Biochemist: The target is lachrymatory factor synthase from Aristolochia, possibly a single domain of it: MEEGAQSRAVKWEGKAINHLRAASADKVWSLLEDFVSAQKWILNVETCYLVEGERNRVGCVRYCAGSLDPSVTAWAKEKLTAIDPGQRTLTYAIVDNNAGFGDYAATLKVLSDVEEGCAIEWSFVCDPVGAFSEDHFKSYFDLLAKTMAQRMEAELQATD

The starting antibody Fv, numbered sequentially along each chain, is: VH: EVQLQESGPSLVKPSQTLSLTCSVTGDSSTIVSLNWIRKFPGNKLEYMGYINDDGDTYYNPSLKSRISITRDTSKNQYYLQLNSVTTEDTATYYCARLFKLFGTSYWGQGTTLTVSS VL: DVLMTQTPLSLPVSLGDQASISCRSSQSLNTSSGESYLEWYLQKPGQSPKLLIYKAYIRASGVPDRFSGSGSGTDFTLKISRVEAEDLGVYYCFQNKKLPLTFGAGTKLELK

Predicted structure:
Amino acid sequence: MEEGAQSRAVKWEGKAINHLRAASADKVWSLLEDFVSAQKWILNVETCYLVEGERNRVGCVRYCAGSLDPSVTAWAKEKLTAIDPGQRTLTYAIVDNNAGFGDYAATLKVLSDVEEGCAIEWSFVCDPVGAFSEDHFKSYFDLLAKTMAQRMEAELQATD
Amino acid sequence: EVQLQESGPSLVKPSQTLSLTCSVTGDSSTIVSLNWIRKFPGNKLEYMGYINDDGDTYYNPSLKSRISITRDTSKNQYYLQLNSVTTEDTATYYCARLFKLFGTSYWGQGTTLTVSS
Amino acid sequence: DVLMTQTPLSLPVSLGDQASISCRSSQSLNTSSGESYLEWYLQKPGQSPKLLIYKAYIRASGVPDRFSGSGSGTDFTLKISRVEAEDLGVYYCFQNKKLPLTFGAGTKLELK
Repeated sequence: MEEGAQSRAVKWEGKAINHLRAASADKVWSLLEDFVSAQKWILNVETCYLVEGERNRVGCVRYCAGSLDPSVTAWAKEKLTAIDPGQRTLTYAIVDNNAGFGDYAATLKVLSDVEEGCAIEWSFVCDPVGAFSEDHFKSYFDLLAKTMAQRMEAELQATD
Repeated sequence: EVQLQESGPSLVKPSQTLSLTCSVTGDSSTIVSLNWIRKFPGNKLEYMGYINDDGDTYYNPSLKSRISITRDTSKNQYYLQLNSVTTEDTATYYCARLFKLFGTSYWGQGTTLTVSS
Repeated sequence: DVLMTQTPLSLPVSLGDQASISCRSSQSLNTSSGESYLEWYLQKPGQSPKLLIYKAYIRASGVPDRFSGSGSGTDFTLKISRVEAEDLGVYYCFQNKKLPLTFGAGTKLELK
């Protein structure tokens, strides 16, 4: 059918890096590693709670939802697939949703090898999502990433 | 790339039924409502209603007894029917997908309908 | 219905001016997360409405940074830092929280 295991399927992928010049990597990681609190940081998540597994342990599943249009709530169940506090990295994948996502997986990293403060790297790979063009999805992802970094930096500055 | 286009008559007589079609291309998603909005002379906009992917409808109470919204998912087409029109129904009619969570909206070009004897 | 009141209804400007348009809703537009379902549209003659701002403050894709939105609850503002010729037209605020969805009466931005 397709040529070998190395045949290229159509996939979307992207990466965003946002600097938090007034925040330390360890403090940012302490916010990021609380996987089930996504509504605090992610613009399109209005509701988030644990639906499977133990909070913030590998294998746990968060339910994330937001009002998509007048009659539809968009939702996704997202599983924490790996977490490495030493590398300040976590990965997760959508395991169920109603918004047309297929094979979506993402990685979040806190980078400390920067001139000042830290940076958050957020990357994804997925099948094309029918509600978007590729360019619109990438722009939307960039907005989510920028907003998350801004919210985390503001939170940490307010608690100093 | 989502595209929406309205089609139908440009002129109807009072007491007749207005029938418009919205054709959607470049988007196979069925989870998002299709909305109808009209703009009156004088630039006032009115939300008319929606149909969602389950076939459930909402109609603005100001139009409830006269409006029907239907769809044909095999053709990716949506239909607006407005009964017993009067000259006050003269407007430009739009179909739209309004993605409030994702910060996008897709509107057709609009089709102007005049109700005149 | 949620009543949306825009002021002014007509806003004459010179190119390069700052412009400010106010919108007030009769009910709070806030979600439980504290975001507001308030949008700003620009419609030019012969065109369909174009989304400028959503969630009160977020610019839609491709919208220049001279456009900014602010406010929450029932009070919202759209600002244009330096008006350009392509910014002329009718601006609408729009609430996307409660059915029926409702628009402001519009503000016509026009040259003096």

How does it sit?

Structural biologist: Heavy CDR3 lies across target residues Gly66 to Asp69, with heavy Phe102 reaching target Phe132 and Tyr140. Heavy CDR1 and CDR2 meet target Leu68 to Ser71, while the light chain touches target Leu43, Glu46 and Arg151. All structures and binding effects here are computed, with no experimental test. I'll label antibody residues heavy or light; unlabelled ones are the target's. Each step is compared with the template, the best design so far.

Biochemist: The first step combines heavy S29T, S33L and Y50H. Heavy Ser29 grazes Ala131, heavy Ser33 hydrogen-bonds to Asp69 and Ser71, and heavy Tyr50 rests on Pro70 and Ser71. What's the effect on binding?

Structural biologist: Negative, by prediction. Heavy Thr29 only brushes Gly130, and heavy His50 bonds to Ser71, but heavy Leu33 loses the serine's hydrogen bonds. That may be the cost, though the substitutions aren't separated.

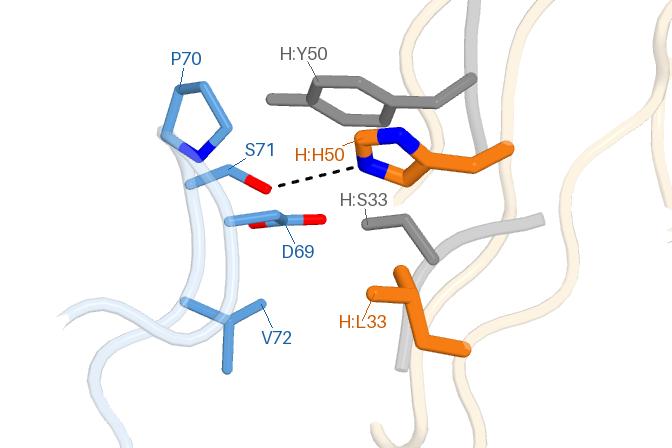
Heavy S33L and Y50H near Asp69, Pro70 and Ser71, with old side chains gray, new ones orange and target residues blue. Each close-up shows one of several predicted models, with close polar atoms joined by dashes; a bond that most other predictions lack is treated as absent in the text.

Biochemist: Heavy Leu101 nestles against Asn44 and Gly66 to Leu68, its backbone bonding to Tyr140. Would heavy L101R mature affinity?

Structural biologist: No, predicted affinity erodes sharply. Arginine bonds to the backbone of Asn44, Gly66 and Ser67, but the Tyr140 bond disappears. Those new bonds probably can't pay for burying a charge.

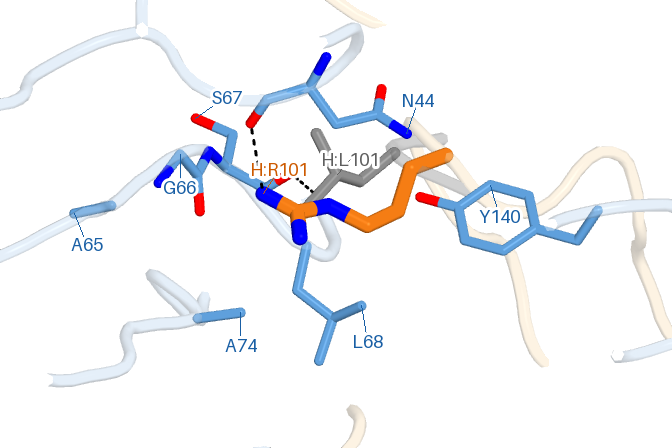
Heavy L101R among Asn44, Gly66, Ser67 and Leu68.

Biochemist: Suppose the template acquires heavy K100F, L101R and F102L together. Heavy Lys100 bonds to Ser67 and Leu68's backbone, heavy Leu101 sits as before, and heavy Phe102 contacts Leu68, Phe132 and Tyr140. Which way does binding move?

Structural biologist: Far downward, the models suggest. Heavy Phe100 lies on Asp69 and Pro70 without the lysine's bonds, heavy Leu102 keeps its neighbors, and heavy Ser33 lets go of Asp69. The arginine again bonds to target backbone and could explain much of the loss.

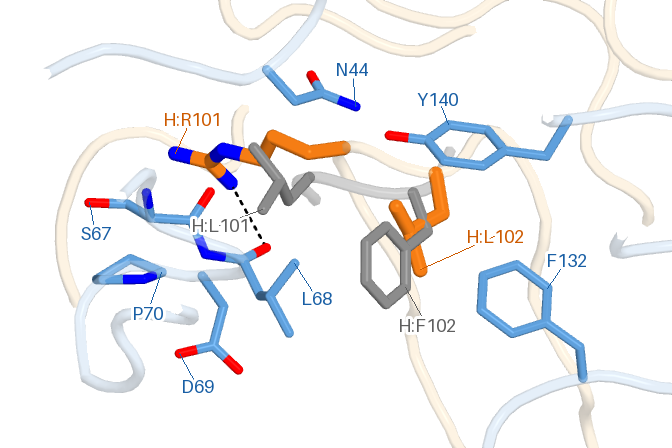
Heavy L101R and F102L near Asn44, Leu68, Phe132 and Tyr140.

Biochemist: Light Glu35 forms a salt bridge with Arg151. What does light E35L do?

Structural biologist: The predicted effect is strongly negative. Leucine settles on Leu43, the antibody shifts, and heavy CDR1 loses contacts. The charge pair probably helps position the whole Fv.

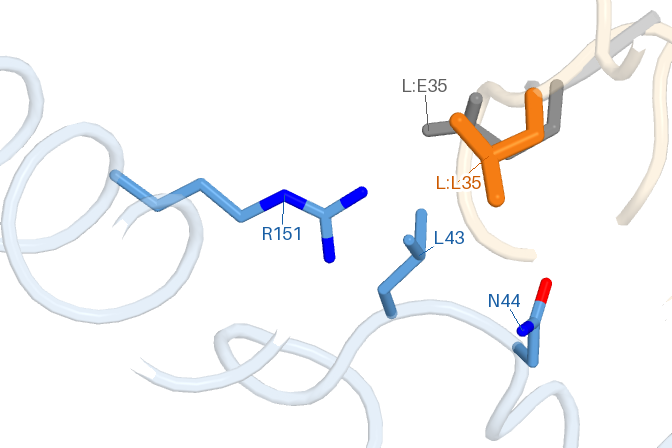
Light E35L near Leu43, Asn44 and Arg151.

Biochemist: Light Ile58 leans on Leu43 and Leu143. Is light I58V affinity-maturing?

Structural biologist: No, modeled affinity stays about flat, so the template stands. Valine reaches both leucines, suggesting the extra carbon is dispensable.

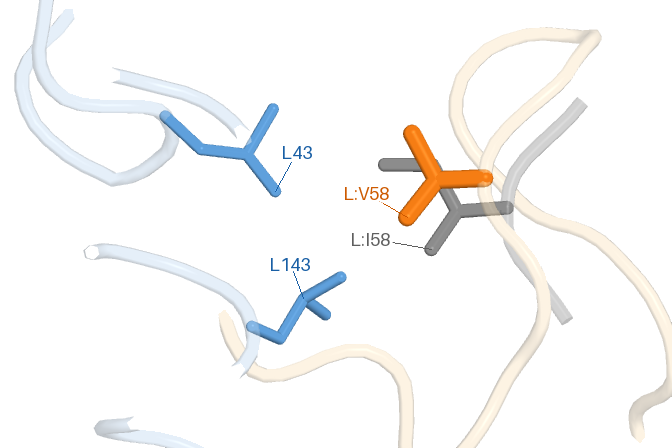
Light I58V beside Leu43 and Leu143.

Biochemist: Where would binding go with heavy S33Q, replacing the serine that bonds to Asp69 and Ser71?

Structural biologist: Downward, most likely. Glutamine lies against Asp69 and Val72 without those bonds, and heavy Lys100 loses its bonds to Ser67 and Leu68. Though polar, glutamine seems too long for this spot.

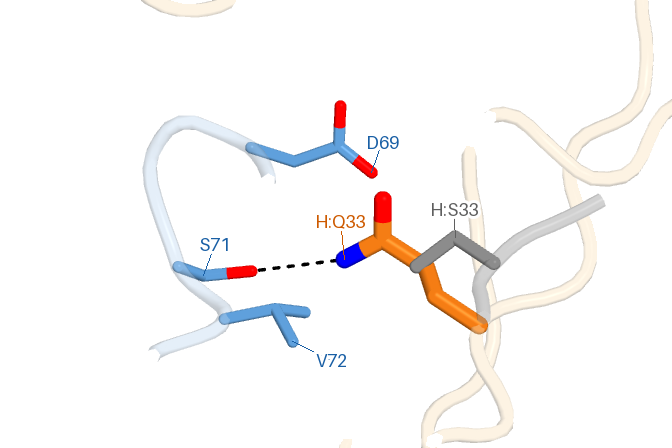
Heavy S33Q near Asp69, Ser71 and Val72.

Biochemist: Heavy Thr104 touches His136. What's the effect of heavy T104M?

Structural biologist: Positive in the predictions, so this becomes the template. Methionine reaches Ala131 and Phe132, and its long, nonpolar side chain probably covers that hydrophobic patch better.

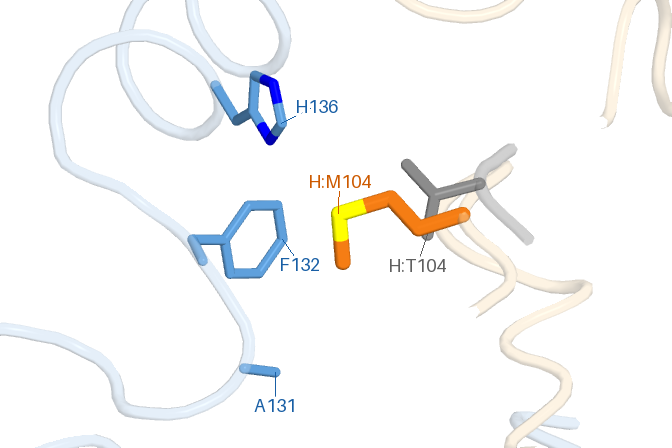
Heavy T104M near Ala131, Phe132 and His136.

Biochemist: Heavy Phe99 sits against Leu68. Would heavy F99I count as maturation?

Structural biologist: Yes, computed affinity improves, and the substitution is carried forward. Isoleucine still meets Leu68; light Tyr37 gains packing on Glu46, while heavy Tyr106 loses a bond to Ala131. These contacts don't clearly explain the gain.

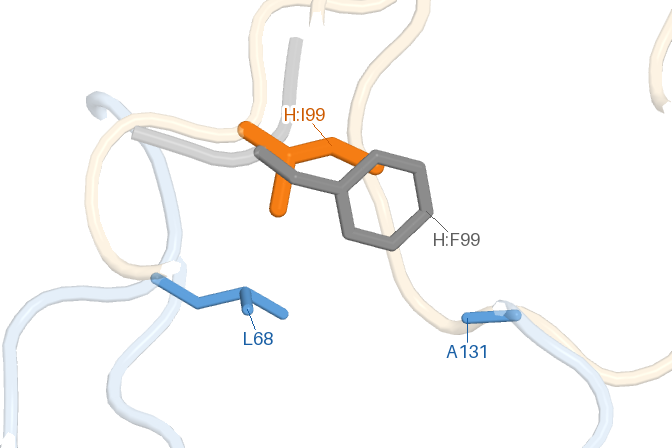
Heavy F99I with Leu68 and Ala131.

Biochemist: Now heavy S29I, heavy L101M and light S33V. Heavy Ser29 skims Gly130 and Ala131, heavy Leu101 sits by Asn44 and Gly66 to Leu68, and light Ser33 hardly reaches Glu46. Which direction?

Structural biologist: Upward, by prediction, and all three join the template. Heavy Ile29 packs against Ala131, and light Val33 against Gln39 and Glu46. Heavy Met101 extends to Ala74, though the backbone bond to Tyr140 goes. Broader packing plausibly helps, but no single substitution can take the credit.

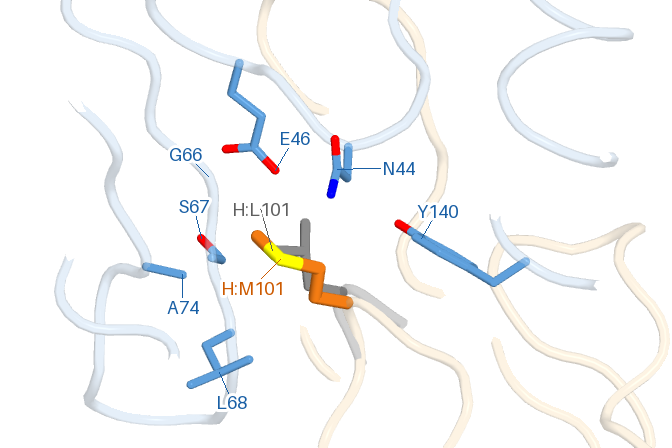
Heavy L101M among Asn44, Gly66, Ser67, Leu68 and Ala74.

Biochemist: What's the effect of heavy Y50V, heavy Y106W and light Y37R? Heavy Tyr50 covers Pro70 and Ser71, heavy Tyr106 has no lasting contact, and light Tyr37 both bonds to and lies against Glu46.

Structural biologist: Strongly negative, as modeled. Light Arg37 forms a salt bridge with Glu46, but nearby light-chain packing thins. Heavy Val50 scarcely reaches Ser71, and heavy Trp106 only grazes Ala131. Lost packing may outweigh the new charge pair.

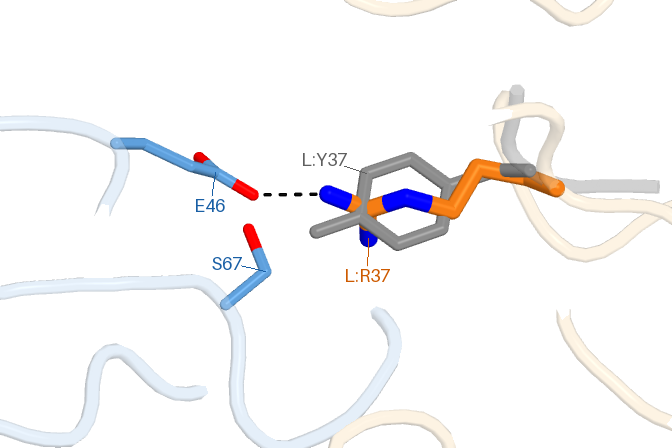
Light Y37R near Glu46 and Ser67.

Biochemist: Would heavy I31Y, heavy S33N and light V33S mature affinity? Heavy Ile31 touches Leu68, Val72 and Asn98, heavy Ser33 holds Asp69 and Ser71, and light Val33 meets Gln39 and Glu46.

Structural biologist: No, it's predicted to erode. Heavy Asn33 preserves the hydrogen bonds. Heavy Tyr31 keeps Leu68 and bonds to Ala99's backbone but leaves Val72 and Asn98, while light Ser33 gives up the valine's packing. Either loss could contribute.

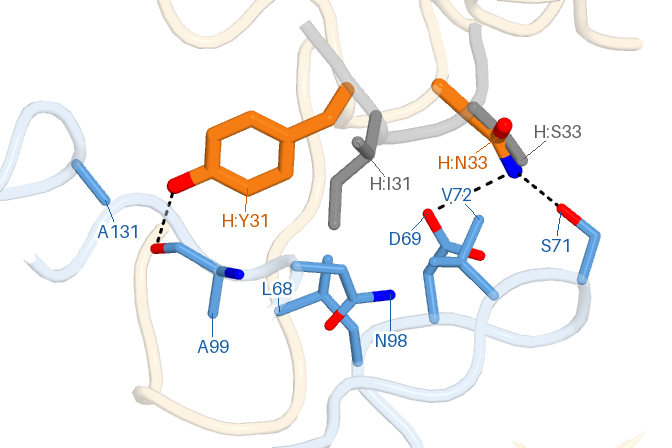
Heavy I31Y and S33N near Leu68, Asp69, Ser71 and Ala99.

Biochemist: Light Lys55 rests on Leu43. If the template takes light K55N, where does binding go?

Structural biologist: Probably nowhere, in the models, so lysine stays. Asparagine bonds to Asn44, while heavy Met101 loses its packing there, apparently an even trade.

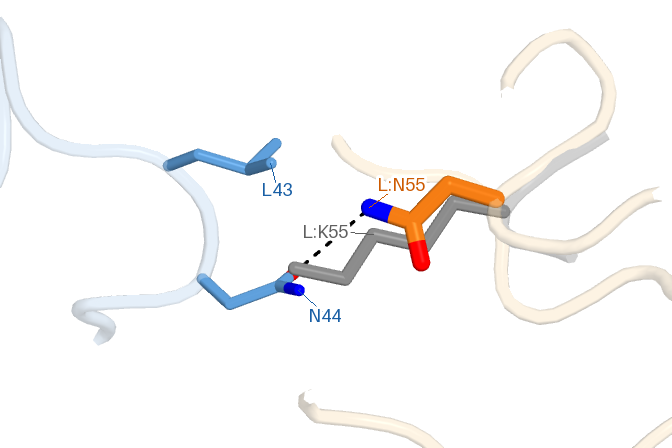
Light K55N beside Leu43 and Asn44.

Biochemist: Next are heavy I29F, heavy M104T and light V33T. Heavy Ile29 contacts Ala131, heavy Met104 now meets Phe132 and His136, and light Val33 touches Gln39 and Glu46. The effect?

Structural biologist: Computed as negative. Heavy Phe29 spreads onto Leu68 and Ala99, but both threonines make only glancing contact. Undoing the methionine, which helped by itself, is a likely contributor.

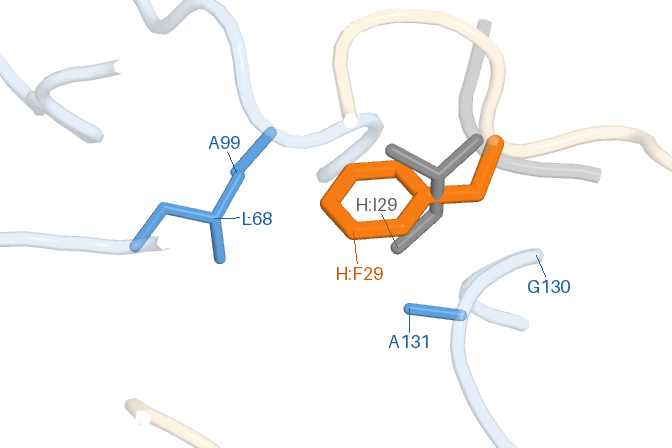
Heavy I29F near Leu68, Ala99 and Ala131.

Biochemist: Heavy Val32 packs against Leu68. Is heavy V32A a maturing substitution?

Structural biologist: No, predicted affinity is about level, and valine remains. Alanine just brushes Leu68, Asp69 and Val72. Other side chains surround Leu68, which may make this contact expendable.

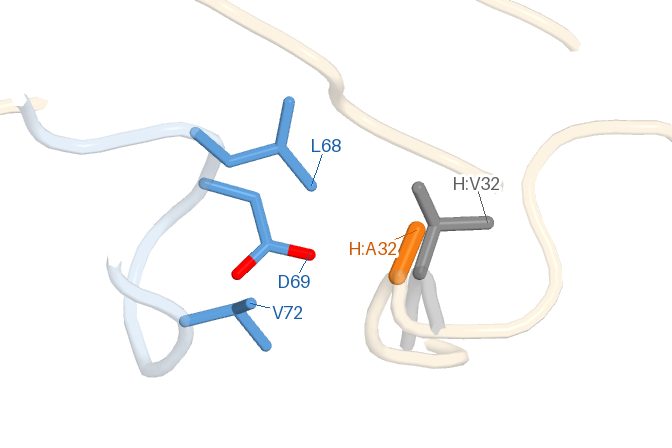
Heavy V32A near Leu68, Asp69 and Val72.

Biochemist: Imagine heavy I29L, heavy F102L and light Y37I. Heavy Ile29 sits on Ala131, heavy Phe102 on Leu68, Phe132 and Tyr140, and light Tyr37 holds Glu46. Which way?

Structural biologist: Steeply downward, by prediction. Both leucines keep the same neighbors, but light Ile37 has no stable contact. Releasing Glu46 is a plausible cause, although heavy Leu102 may also fill its aromatic surroundings less well.

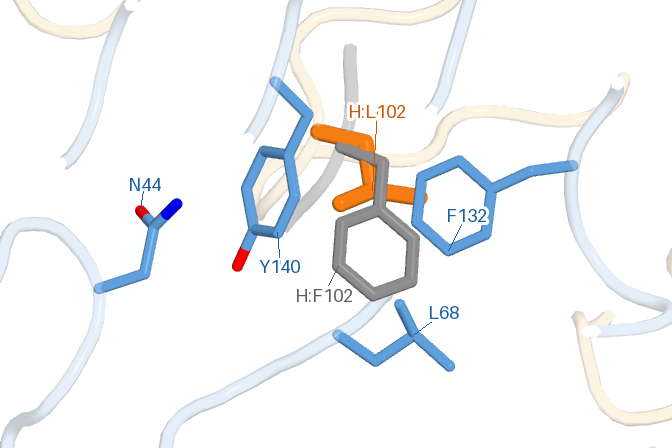
Heavy F102L near Leu68, Phe132 and Tyr140.

Biochemist: Heavy Asn52 lightly touches Ser71 and Val72. What does heavy N52K do?

Structural biologist: It's neutral in the models and isn't kept. Lysine lies against Ser71 but forms no salt bridge, so it probably adds little.

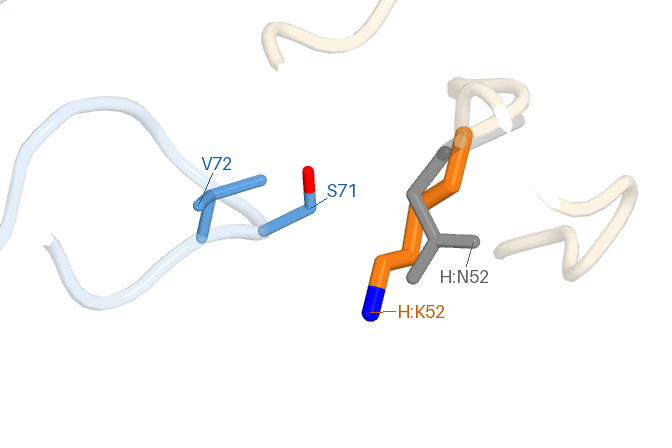
Heavy N52K near Ser71 and Val72.

Biochemist: Would heavy S33Y, light T31H and light Y37N mature affinity? Heavy Ser33 bonds to Asp69 and Ser71, while light Thr31 and Tyr37 both contact Glu46.

Structural biologist: No, expected affinity falls a long way. Light His31 bonds to Glu46, but light Asn37 disengages, and heavy Tyr33 lies on Asp69 without hydrogen bonds. One new bond probably can't replace both polar anchors.

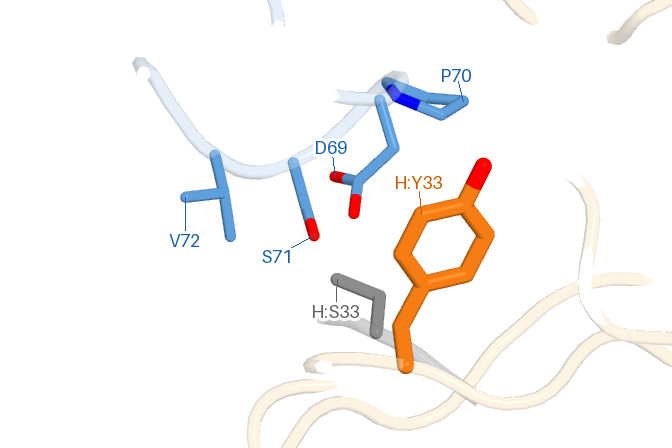
Heavy S33Y near Asp69, Pro70, Ser71 and Val72.

Biochemist: Which design comes out best overall?

Structural biologist: The template carrying heavy S29I, F99I, L101M and T104M with light S33V. It is predicted to bind far better than the start, with a confidently modeled interface: VH: EVQLQESGPSLVKPSQTLSLTCSVTGDSITIVSLNWIRKFPGNKLEYMGYINDDGDTYYNPSLKSRISITRDTSKNQYYLQLNSVTTEDTATYYCARLIKMFGMSYWGQGTTLTVSS VL: DVLMTQTPLSLPVSLGDQASISCRSSQSLNTSVGESYLEWYLQKPGQSPKLLIYKAYIRASGVPDRFSGSGSGTDFTLKISRVEAEDLGVYYCFQNKKLPLTFGAGTKLELK

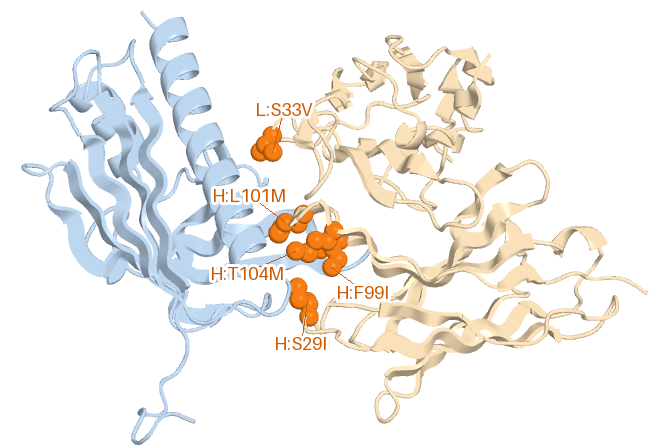
The final complex, with the target pale blue, the antibody pale orange and side chains that differ from the start as orange spheres.

Biochemist: So what does this target want?

Structural biologist: The predictions favor a hydrophobic heavy CDR3 around Leu68 and Phe132: isoleucine at heavy 99, methionine or leucine at heavy 101 and methionine at heavy 104. They also favor keeping three polar anchors: heavy Ser33 for Asp69 and Ser71, light Glu35 for Arg151, and light Tyr37 for Glu46.

Evidence from grouped substitutions is weaker, but it supports nonpolar heavy Ile29 and light Val33, and retaining heavy Tyr50, Lys100 and Phe102. Heavy 32 and 52 and light 55 and 58 tolerate the replacements tried. The models argue against arginine at heavy 101, long or bulky side chains at heavy 33, and giving up the salt bridge to Arg151 for hydrophobic contact.